Nanobody design against a Diadema gamma-glutamylcyclotransferase-like protein

The target was a gamma-glutamylcyclotransferase-like protein from Diadema, and the sequence used may represent only one domain of it.

Target sequence: MEASADDTFLYFGFGSNLLLERIKLKNPTAVFVDVAFLTNYKLCFGNTIGSRWHGGAASIMESEGDTVWGVVWRLKQTDLPSLDDQEGKDEVYNRLQVTVQSQERVKYTCWTYQMIHLIEELPSPQYLLVIRKGAEQNKLPEDYRKWLYSIPDNGYDGDVEILHALDI

The site centered on strand residues V31 to V35, together with R74, K76, R105 and V106 on other strands. It also took in the helical residues L20, E21 and E136 to N138, the loop residues E104 and K139, and the first three residues of the chain.

Starting nanobody: QVQLVESGGGLVQAGGSLRLSCAASGSIGSIELMGWYRQAPGKQREVVATSLRDGTTIYADSVKGRFTISRDNDKNTVDLQMNNLKPEDTADYYCRAVTLDASRTFNRYWGQGTQVTVSS

Folding the sequences together gives this model.
């Protein structure tokens, strides 16, 4: 089955797509590859119009000396339009290529997404729940997971419909 | 816990062949991925070939056409047939496995490695 390998790409997820159940909702071909970090970036949260999470959505920004941990997924090229659509490419997020590294020093060249115009906004508790569950599922480093639990939320206590589709 | 044991490494002349084998044992849940990675002295570890659960195989560009990965789900083994070996293939070769357990947690495992040396 050698010909199908050229029809895939790597994607670095650091937000809700840390969770297998979440990424599989719109990207059924997603397969776990590794846990990795991106140097000189930091995780941040920004406003999006019509947020399904009722709060800030995850992004990254350049920040010398900082590190973002995430999951490297492999997807078939047939899922790229769906992934771009999920991210609102060219309206909410830009797709960019990054090199990330595992704890074992394996490097991966991945697509990822960065918010075009970030206006800081706190995430909802429901959004953080998905991020934190994804971090636990994938055994992101313990210190990073502890830091994720320290992120303040906006106190939204209403319904978030997408959680009904997730078994968490 | 899963243990991975590699075998088949050694010294070979350029143009020759070797077959690496990796056997998985222990508490083997669902194996999502098995693969081979390598690390030459002073270089970063890199992927060589990966076999996914659905039978998809993925190769690094540097080995396409020369290396073939194969997986035996009954024996929980993954083999790497390496043909037309070149001196730049010299490295420690590591088997890797990723499992998804009943708690929906991904677990990552590495073998201890087997040395391949290709002489001119």
């Amino acid at each position: 089955m050698e010909a199908s390998a050229d029809d895939t790409f790597l994607y670095f997820g650091f937000g809700s797509n840390l969770l297998l159940e979440r990424i599989k909702l719109k990207n059924p071909t997603a397969v776990f590859v590794d846990v990795a970090f991106l140097t000189n970036y930091k995780l941040c949260f920004g406003n999006t119009i019509g947020s399904r999470w009722h709060g800030g959505a995850a992004s990254i920004m350049e920040s010398e000396g900082d590190t973002v941990w995430g999951v490297v997924w492999r997807l078939k090229q047939t899922d790229l339009p769906s992934l771009d659509d999920q991210e609102g490419k060219d309206e909410v997020y830009n797709r960019l290529q990054v090199t990330v590294q595992s704890q074992e020093r394996v490097k991966y060249t991945c697509w990822t997404y960065q918010m075009i115009h970030l206006i800081e906004e706190l995430p909802s508790p429901q959004y953080l729940l998905v991020i934190r569950k994804g971090a636990e599922q994938n055994k992101l480093p313990e210190d990073y997971r502890k830091w994720l639990y320290s992120i303040p939320d906006n106190g939204y206590d209403g319904d978030v419909e997408i959680l009904h589709a997730l078994d968490i | 816990q899963v243990q991975l044991v590699e075998s088949g490494g050694g010294l070979v002349q350029a143009g020759g062949s070797l077959r690496l084998s990796c056997a998985a044992s222990g508490s083997i849940g669902s194996i999502e991925l098995m693969g081979w990675y390598r690390q030459a002295p002073g270089k970063q570890r890199e992927v060589v070939a990966t076999s996914l659960r659905d039978g998809t195989t993925i190769y690094a560009d540097s080995v396409k056409g020369r290396f073939t990965i194969s997986r035996d789900n009954d024996k929980n083994t993954v083999d790497l047939q390496m043909n037309n070996l070149k001196p730049e293939d010299t490295a420690d070769y590591y088997c890797r496995a990723v499992t998804l357990d009943a708690s929906r947690t991904f677990n990552r495992y590495w073998g201890q490695g087997t040395q391949v040396t290709v002489s001119s």

Both chains are numbered sequentially, so nanobody positions do not follow an antibody numbering scheme. All structures and rankings here came from prediction, and none was checked by experiment.

In the starting model, the binder's CDR3 made much of the interface, with F106 lying among target L20, F32, W73 and Q137 and pairing its backbone with that of Q137. CDR2 reached target V31 and R74, while framework residues Y37 and R45 rested against target V106. Each mutant was built from and compared with the reference, meaning the best design up to that point. All mutations were in the binder.

The first mutant carried R104Q in CDR3. The arginine had formed a salt bridge with target E21 and a hydrogen bond from its backbone to Q137. The mutant ranked lower than the starting design. Glutamine kept the backbone bond, which needs no particular side chain, but lost the salt bridge. This suggested that a long, positively charged side chain was useful opposite E21.

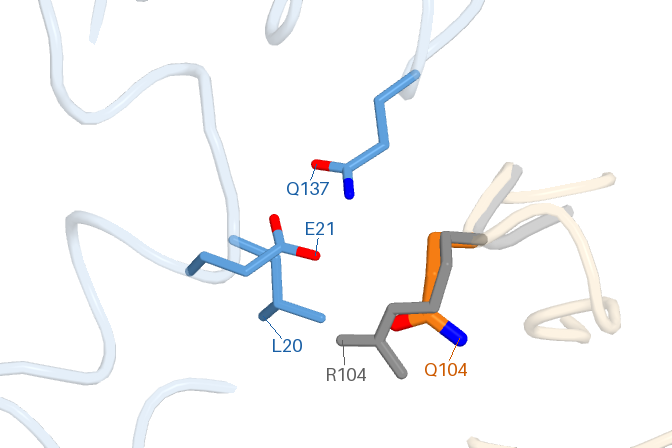
R104Q beside target L20, E21 and Q137, with the old side chain in gray, the new one in orange and target residues in blue. Only one of the repeated predictions is pictured each time, with dashes for its possible hydrogen bonds; the text counts only contacts that most of the models share.

The next mutant combined L52G and T57D in CDR2 with R104E. L52 had rested on target V31, T57 had grazed A5, and R104 had paired with E21. This combination ranked far lower, and no reliable binding arrangement was predicted for it. Glycine removed a hydrophobic side chain, and glutamate would have brought a negative charge toward E21. Either could have hurt, but the three mutations could not be judged separately.

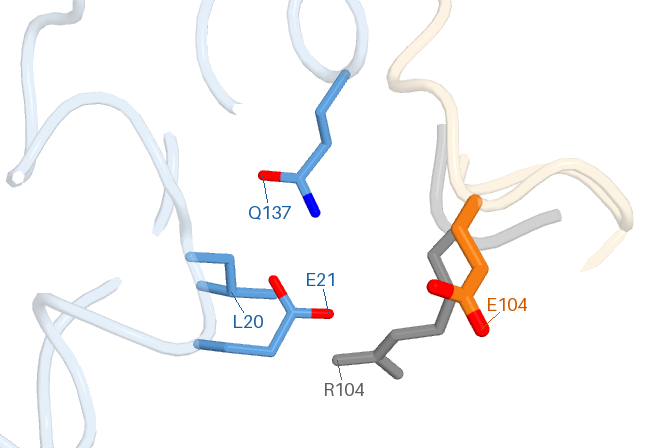
R104E, shown with target L20, E21 and Q137.

R108F replaced a CDR3 arginine that lay against target F32 and V35 and hydrogen-bonded to the backbone of N138. It ranked lower. The phenylalanine touched F32 and K139, and binder L52, D54 and T56 all gained contacts with target R74. These gains apparently did not make up for the arginine, whose charged, hydrogen-bonding tip an aromatic ring cannot imitate.

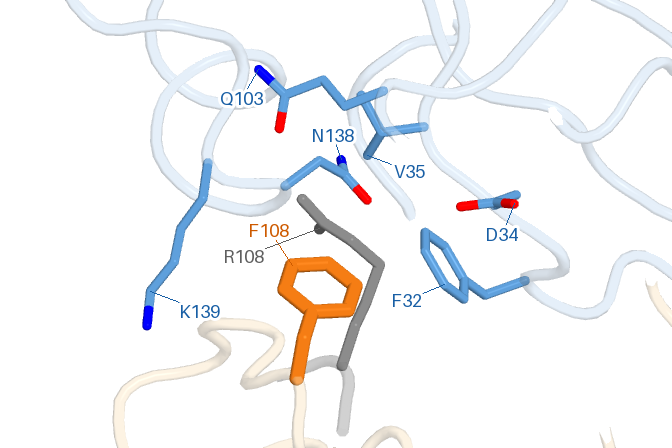
R108F among target F32, D34, V35, Q103, N138 and K139.

L100D changed a CDR3 leucine that had only brushed target L20. The mutant fell far below the reference, and the model could not place it on the target with confidence. So light a contact did not explain so large a drop. An aspartate may have been unwelcome near hydrophobic L20 and acidic E21, or the leucine may have helped to shape the loop.

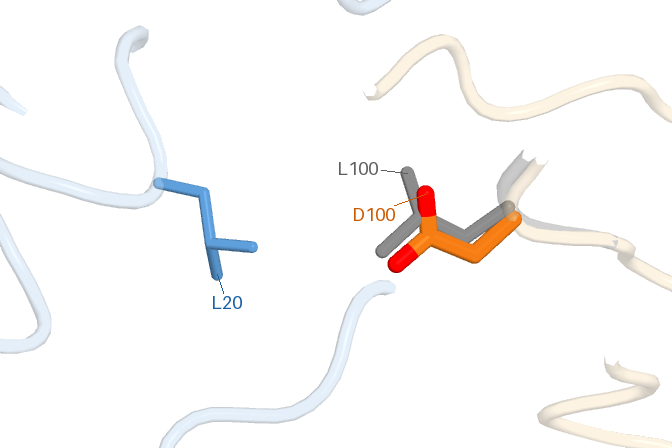
L100D and target L20.

T57S removed a methyl group from the CDR2 threonine that had marginal contact with target A5. This mutant ranked higher and became the reference. The serine had no consistent contact with the target, so the interface offered no clear reason for the gain.

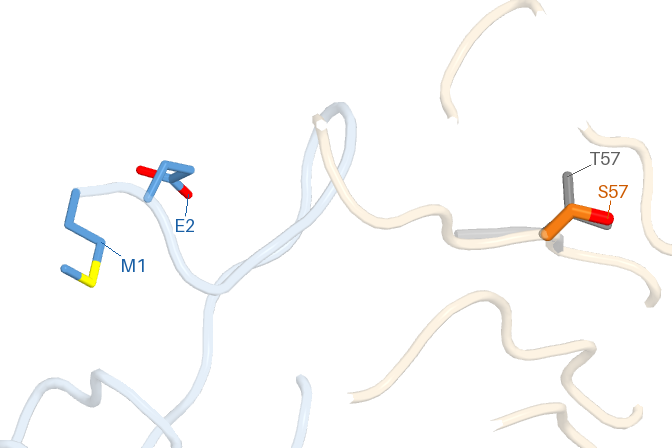
T57S near target M1 and E2.

With S57 in place, I58Y changed the neighboring isoleucine, which lay against target A5 and R74. The ranking dropped a long way. Tyrosine still met R74 but not A5, and binder R108 gained a hydrogen bond to the backbone of target K139. A large, rigid ring with a polar tip probably fitted poorly where a compact aliphatic side chain had been.

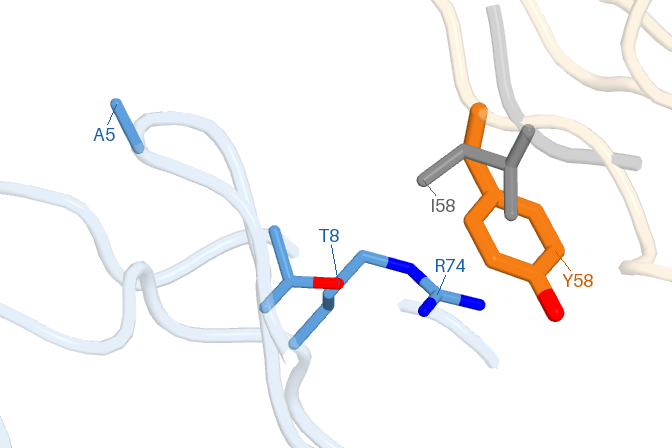
I58Y with target A5, T8 and R74.

S57H, R96Y and T99V were then made together. Neither S57 nor the CDR3 residue T99 had a steady partner on the target, whereas R96, also in CDR3, had a salt bridge with D34 and a hydrogen bond to the backbone of V33. The triple mutant ranked higher, and all three mutations were carried forward. H57 lightly touched target M1 and A3, while Y96 and V99 made no lasting target contact. Binder Q44 moved from target K107 to R105, and binder R108 left V35 and the N138 backbone. In this new reference R108 was paired with D34, which may have made R96 dispensable. The contacts did not otherwise account for the gain, and no single mutation could be credited.

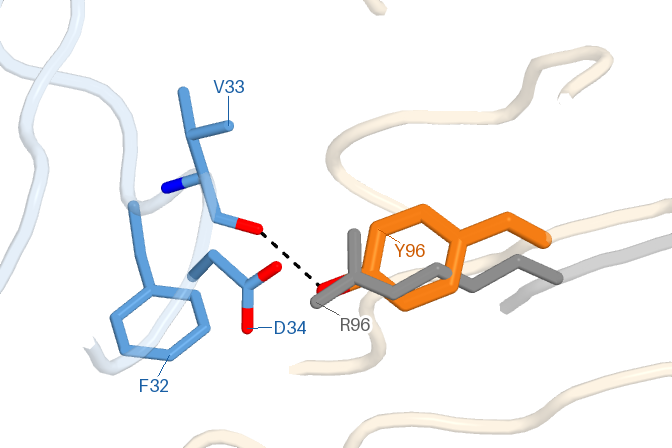
R96Y beside target F32, V33 and D34.

L33I exchanged a CDR1 leucine, which sat against target V33, for its isomer. The mutant ranked lower. Isoleucine touched both F32 and V33, but binder F106 lost its contact with target L20. Branching closer to the backbone may have altered how the binder sat on the strand, at a cost to CDR3 that the added contact did not repay.

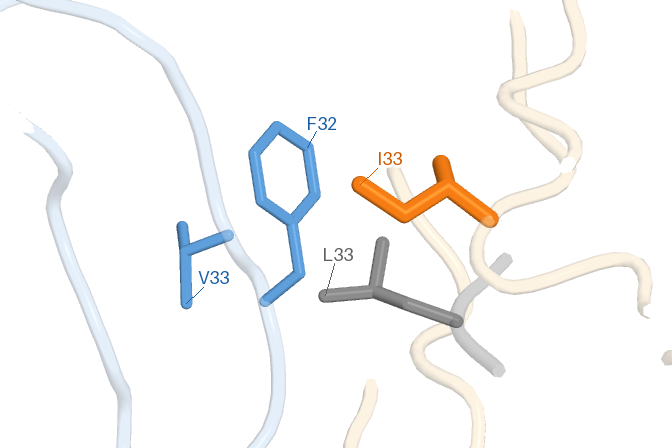
L33I against target F32 and V33.

L33S put a small polar residue in place of the same leucine on target V33. It came out far lower than the reference. Serine had no persistent target contact, and the framework suffered as well, with Y37 losing target V106 and W110 losing target E104. The leucine's hydrophobic bulk seemed to help seat a wider area of the binder.

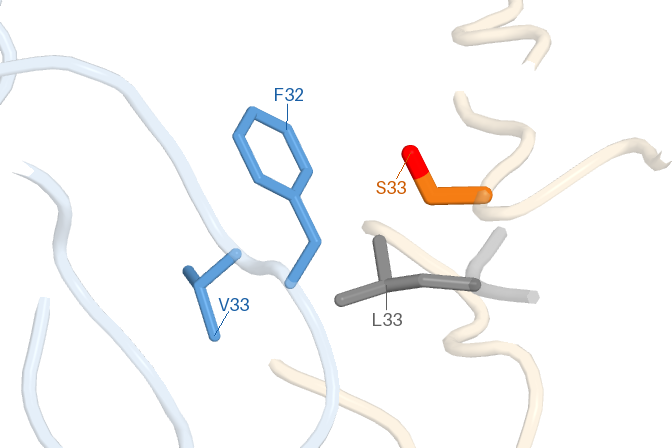
L33S with target F32 and V33.

R108N shortened and neutralized the arginine that now formed the salt bridge with target D34. The result was a far lower rank, with no dependable model of the complex. Asparagine has neither the reach nor the charge to keep that bridge, and R96 was no longer there to supply another. Together with R108F, this pointed to a need for more than bulk or polarity alone at position 108.

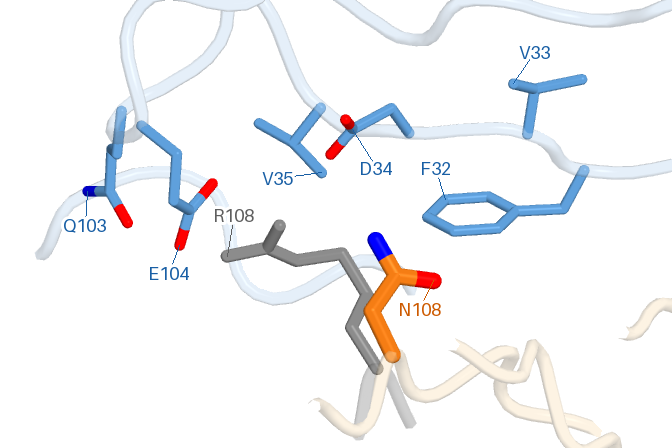
R108N overlaid on the reference's pose, with target F32, V33, D34, V35, Q103 and E104.

Another mutant combined L33K, R104N and N107G. In the reference, L33 touched target V33, R104 paired with E21, and N107 hydrogen-bonded to K139. It ranked far lower. The binder shifted on the target, and K33 formed a salt bridge with D34 and a hydrogen bond to the V33 backbone. N104 kept the backbone bond to Q137 and hydrogen-bonded to E21, G107 only skimmed K139, and binder F106 came away from target L20. The new polar contacts apparently did not offset what was lost, though the blame could not be assigned to one mutation.

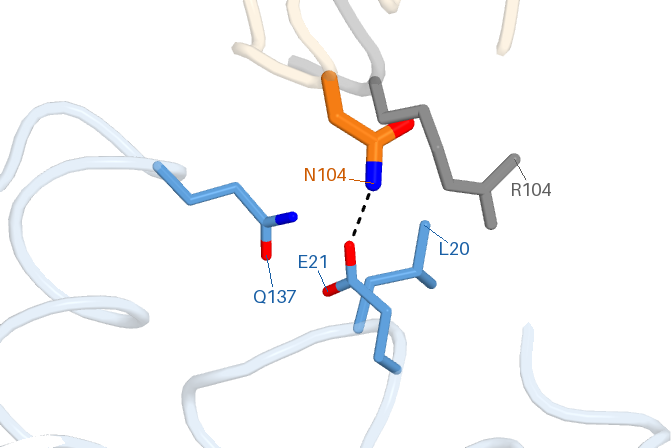
R104N beside target L20, E21 and Q137.

H57Y, V98W and R108K were also tried as a set. H57 had been in light contact with target M1 and A3, V98 had rested on F32, and R108 had bridged to D34. The set ranked far below the reference. Y57 grazed A5, W98 covered F32 and V35, and K108 formed salt bridges with D34 and E104. The added contacts left the drop unexplained. Tryptophan may have crowded the area around F32, or lysine may have been a poor substitute for arginine's broad tip, but neither was tested alone.

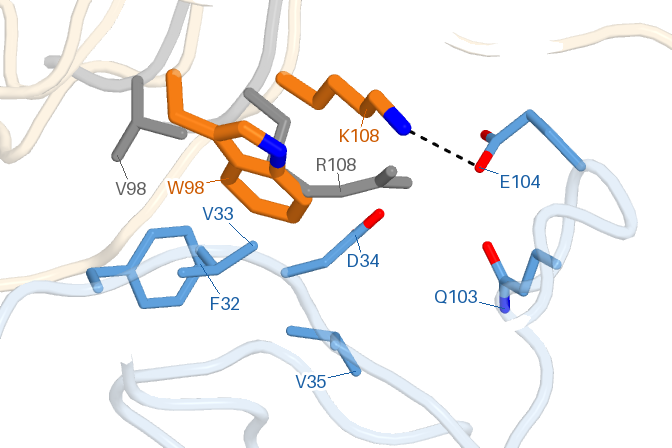
R108K and V98W with target F32, V33, D34, V35, Q103 and E104.

L33F introduced an aromatic ring in place of the leucine on target V33. This mutant ranked far lower, and its position on the target was left uncertain. The ring was probably too large for the space. With isoleucine and serine also ranking lower, position 33 appeared to depend on leucine's size and shape as well as its hydrophobicity.

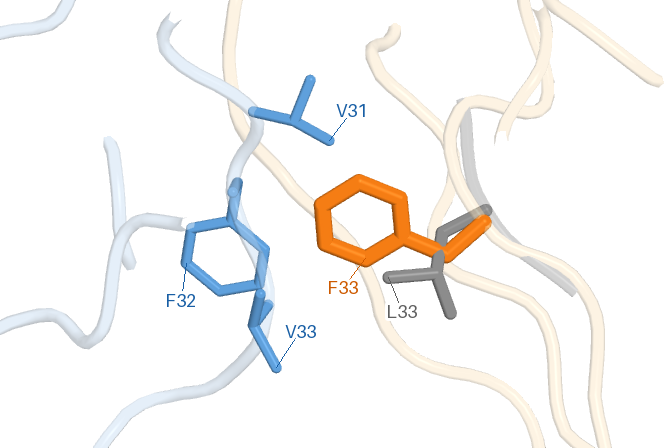
L33F superimposed on the reference's pose, with target V31, F32 and V33.

I58L moved the branch point of the CDR2 isoleucine, which at this stage lay against target R74. The mutant ranked higher and took over as the reference. Leucine settled against M1 and A3 instead, and framework R45 gained a salt bridge with target E104. Given the tyrosine result, the position seemed to suit a medium-sized aliphatic residue, with leucine's shape better matched to the target's N-terminus.

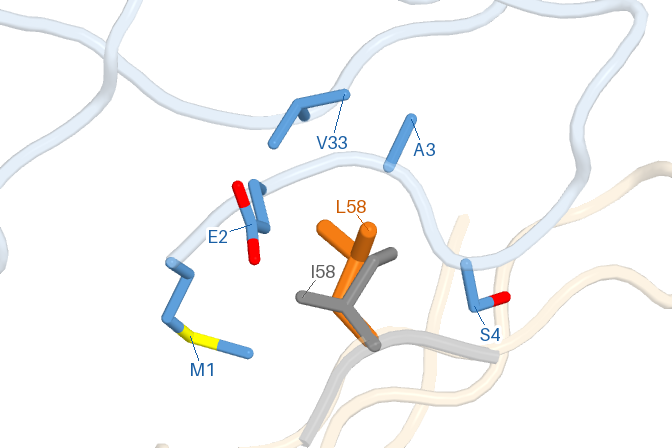
I58L with the old binder overlaid on the new pose, showing target M1, E2, A3, S4 and V33.

D54G and Y59L in CDR2 were combined with R104Q. D54 had touched target V31 and formed a salt bridge with R74, Y59 had just reached M1, and R104 still paired with E21. The mutant ranked far lower and gave no trustworthy docked structure. It removed charge pairs from both CDR2 and CDR3, a plausible cause. R104Q had already ranked lower by itself in the starting design, but the shares of the other mutations remained unknown.

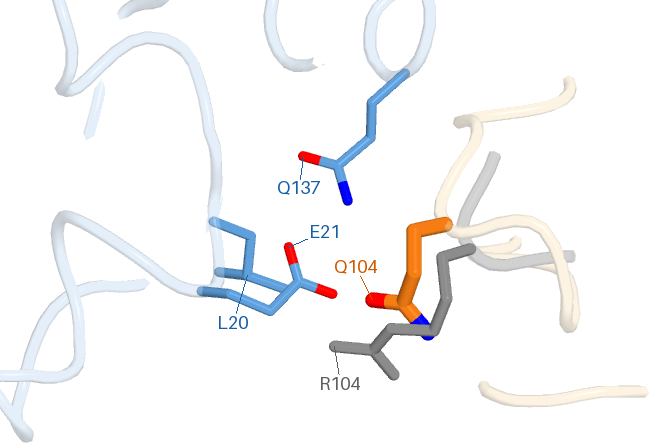
R104Q placed on the reference's pose, with target L20, E21 and Q137.

L52R changed a CDR2 leucine that by now nestled among target V31, V33 and R74. Its rank was far lower, and the prediction did not settle on a credible complex. Arginine would have brought a long, charged side chain onto a hydrophobic patch, close to the positive R74 and K76. Both the poor fit and charge repulsion were likely contributors.

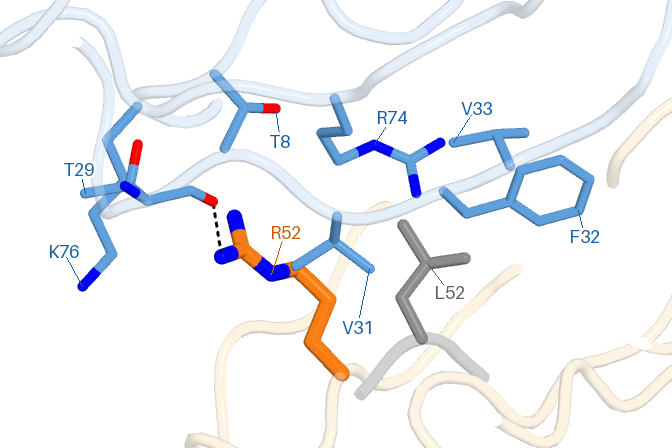
L52R among target T8, T29, V31, F32, V33, R74 and K76.

The best design overall was the reference established by I58L. It differed from the start by T57H (by way of serine), I58L, R96Y and T99V. It ranked far higher than the starting nanobody, and its interface was predicted with confidence.

Final nanobody: QVQLVESGGGLVQAGGSLRLSCAASGSIGSIELMGWYRQAPGKQREVVATSLRDGTHLYADSVKGRFTISRDNDKNTVDLQMNNLKPEDTADYYCYAVVLDASRTFNRYWGQGTQVTVSS

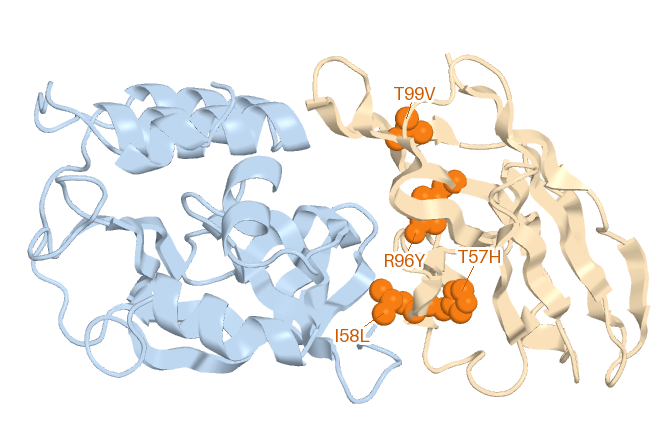
The whole final complex, with the target in pale blue, the binder in pale orange and side chains that differ from the start as orange spheres.

Taken together, the predictions favored a binder that covered the target's V31 to V33 stretch with closely fitted hydrophobic side chains. Binder L33 and L52 did this, along with V98 and F106 on target F32. F106 also reached L20 and paired with the Q137 backbone, although it was never mutated. Leucine was the preferred residue tried at position 58, against target M1 and A3, and framework Y37 and V47 lay against target V106.

Around that core, the models favored complementary charges, most clearly binder R104 opposite E21 and R108 opposite D34. Binder R45 with E104, D54 and T56 with R74, and N107 with K139 completed the polar rim, but were not tested individually. The predictions argued against replacing R104, R108 or L33, and against tyrosine at 58, arginine at 52 or aspartate at 100. Extra contacts alone were a poor guide, since several mutants gained them and still ranked lower.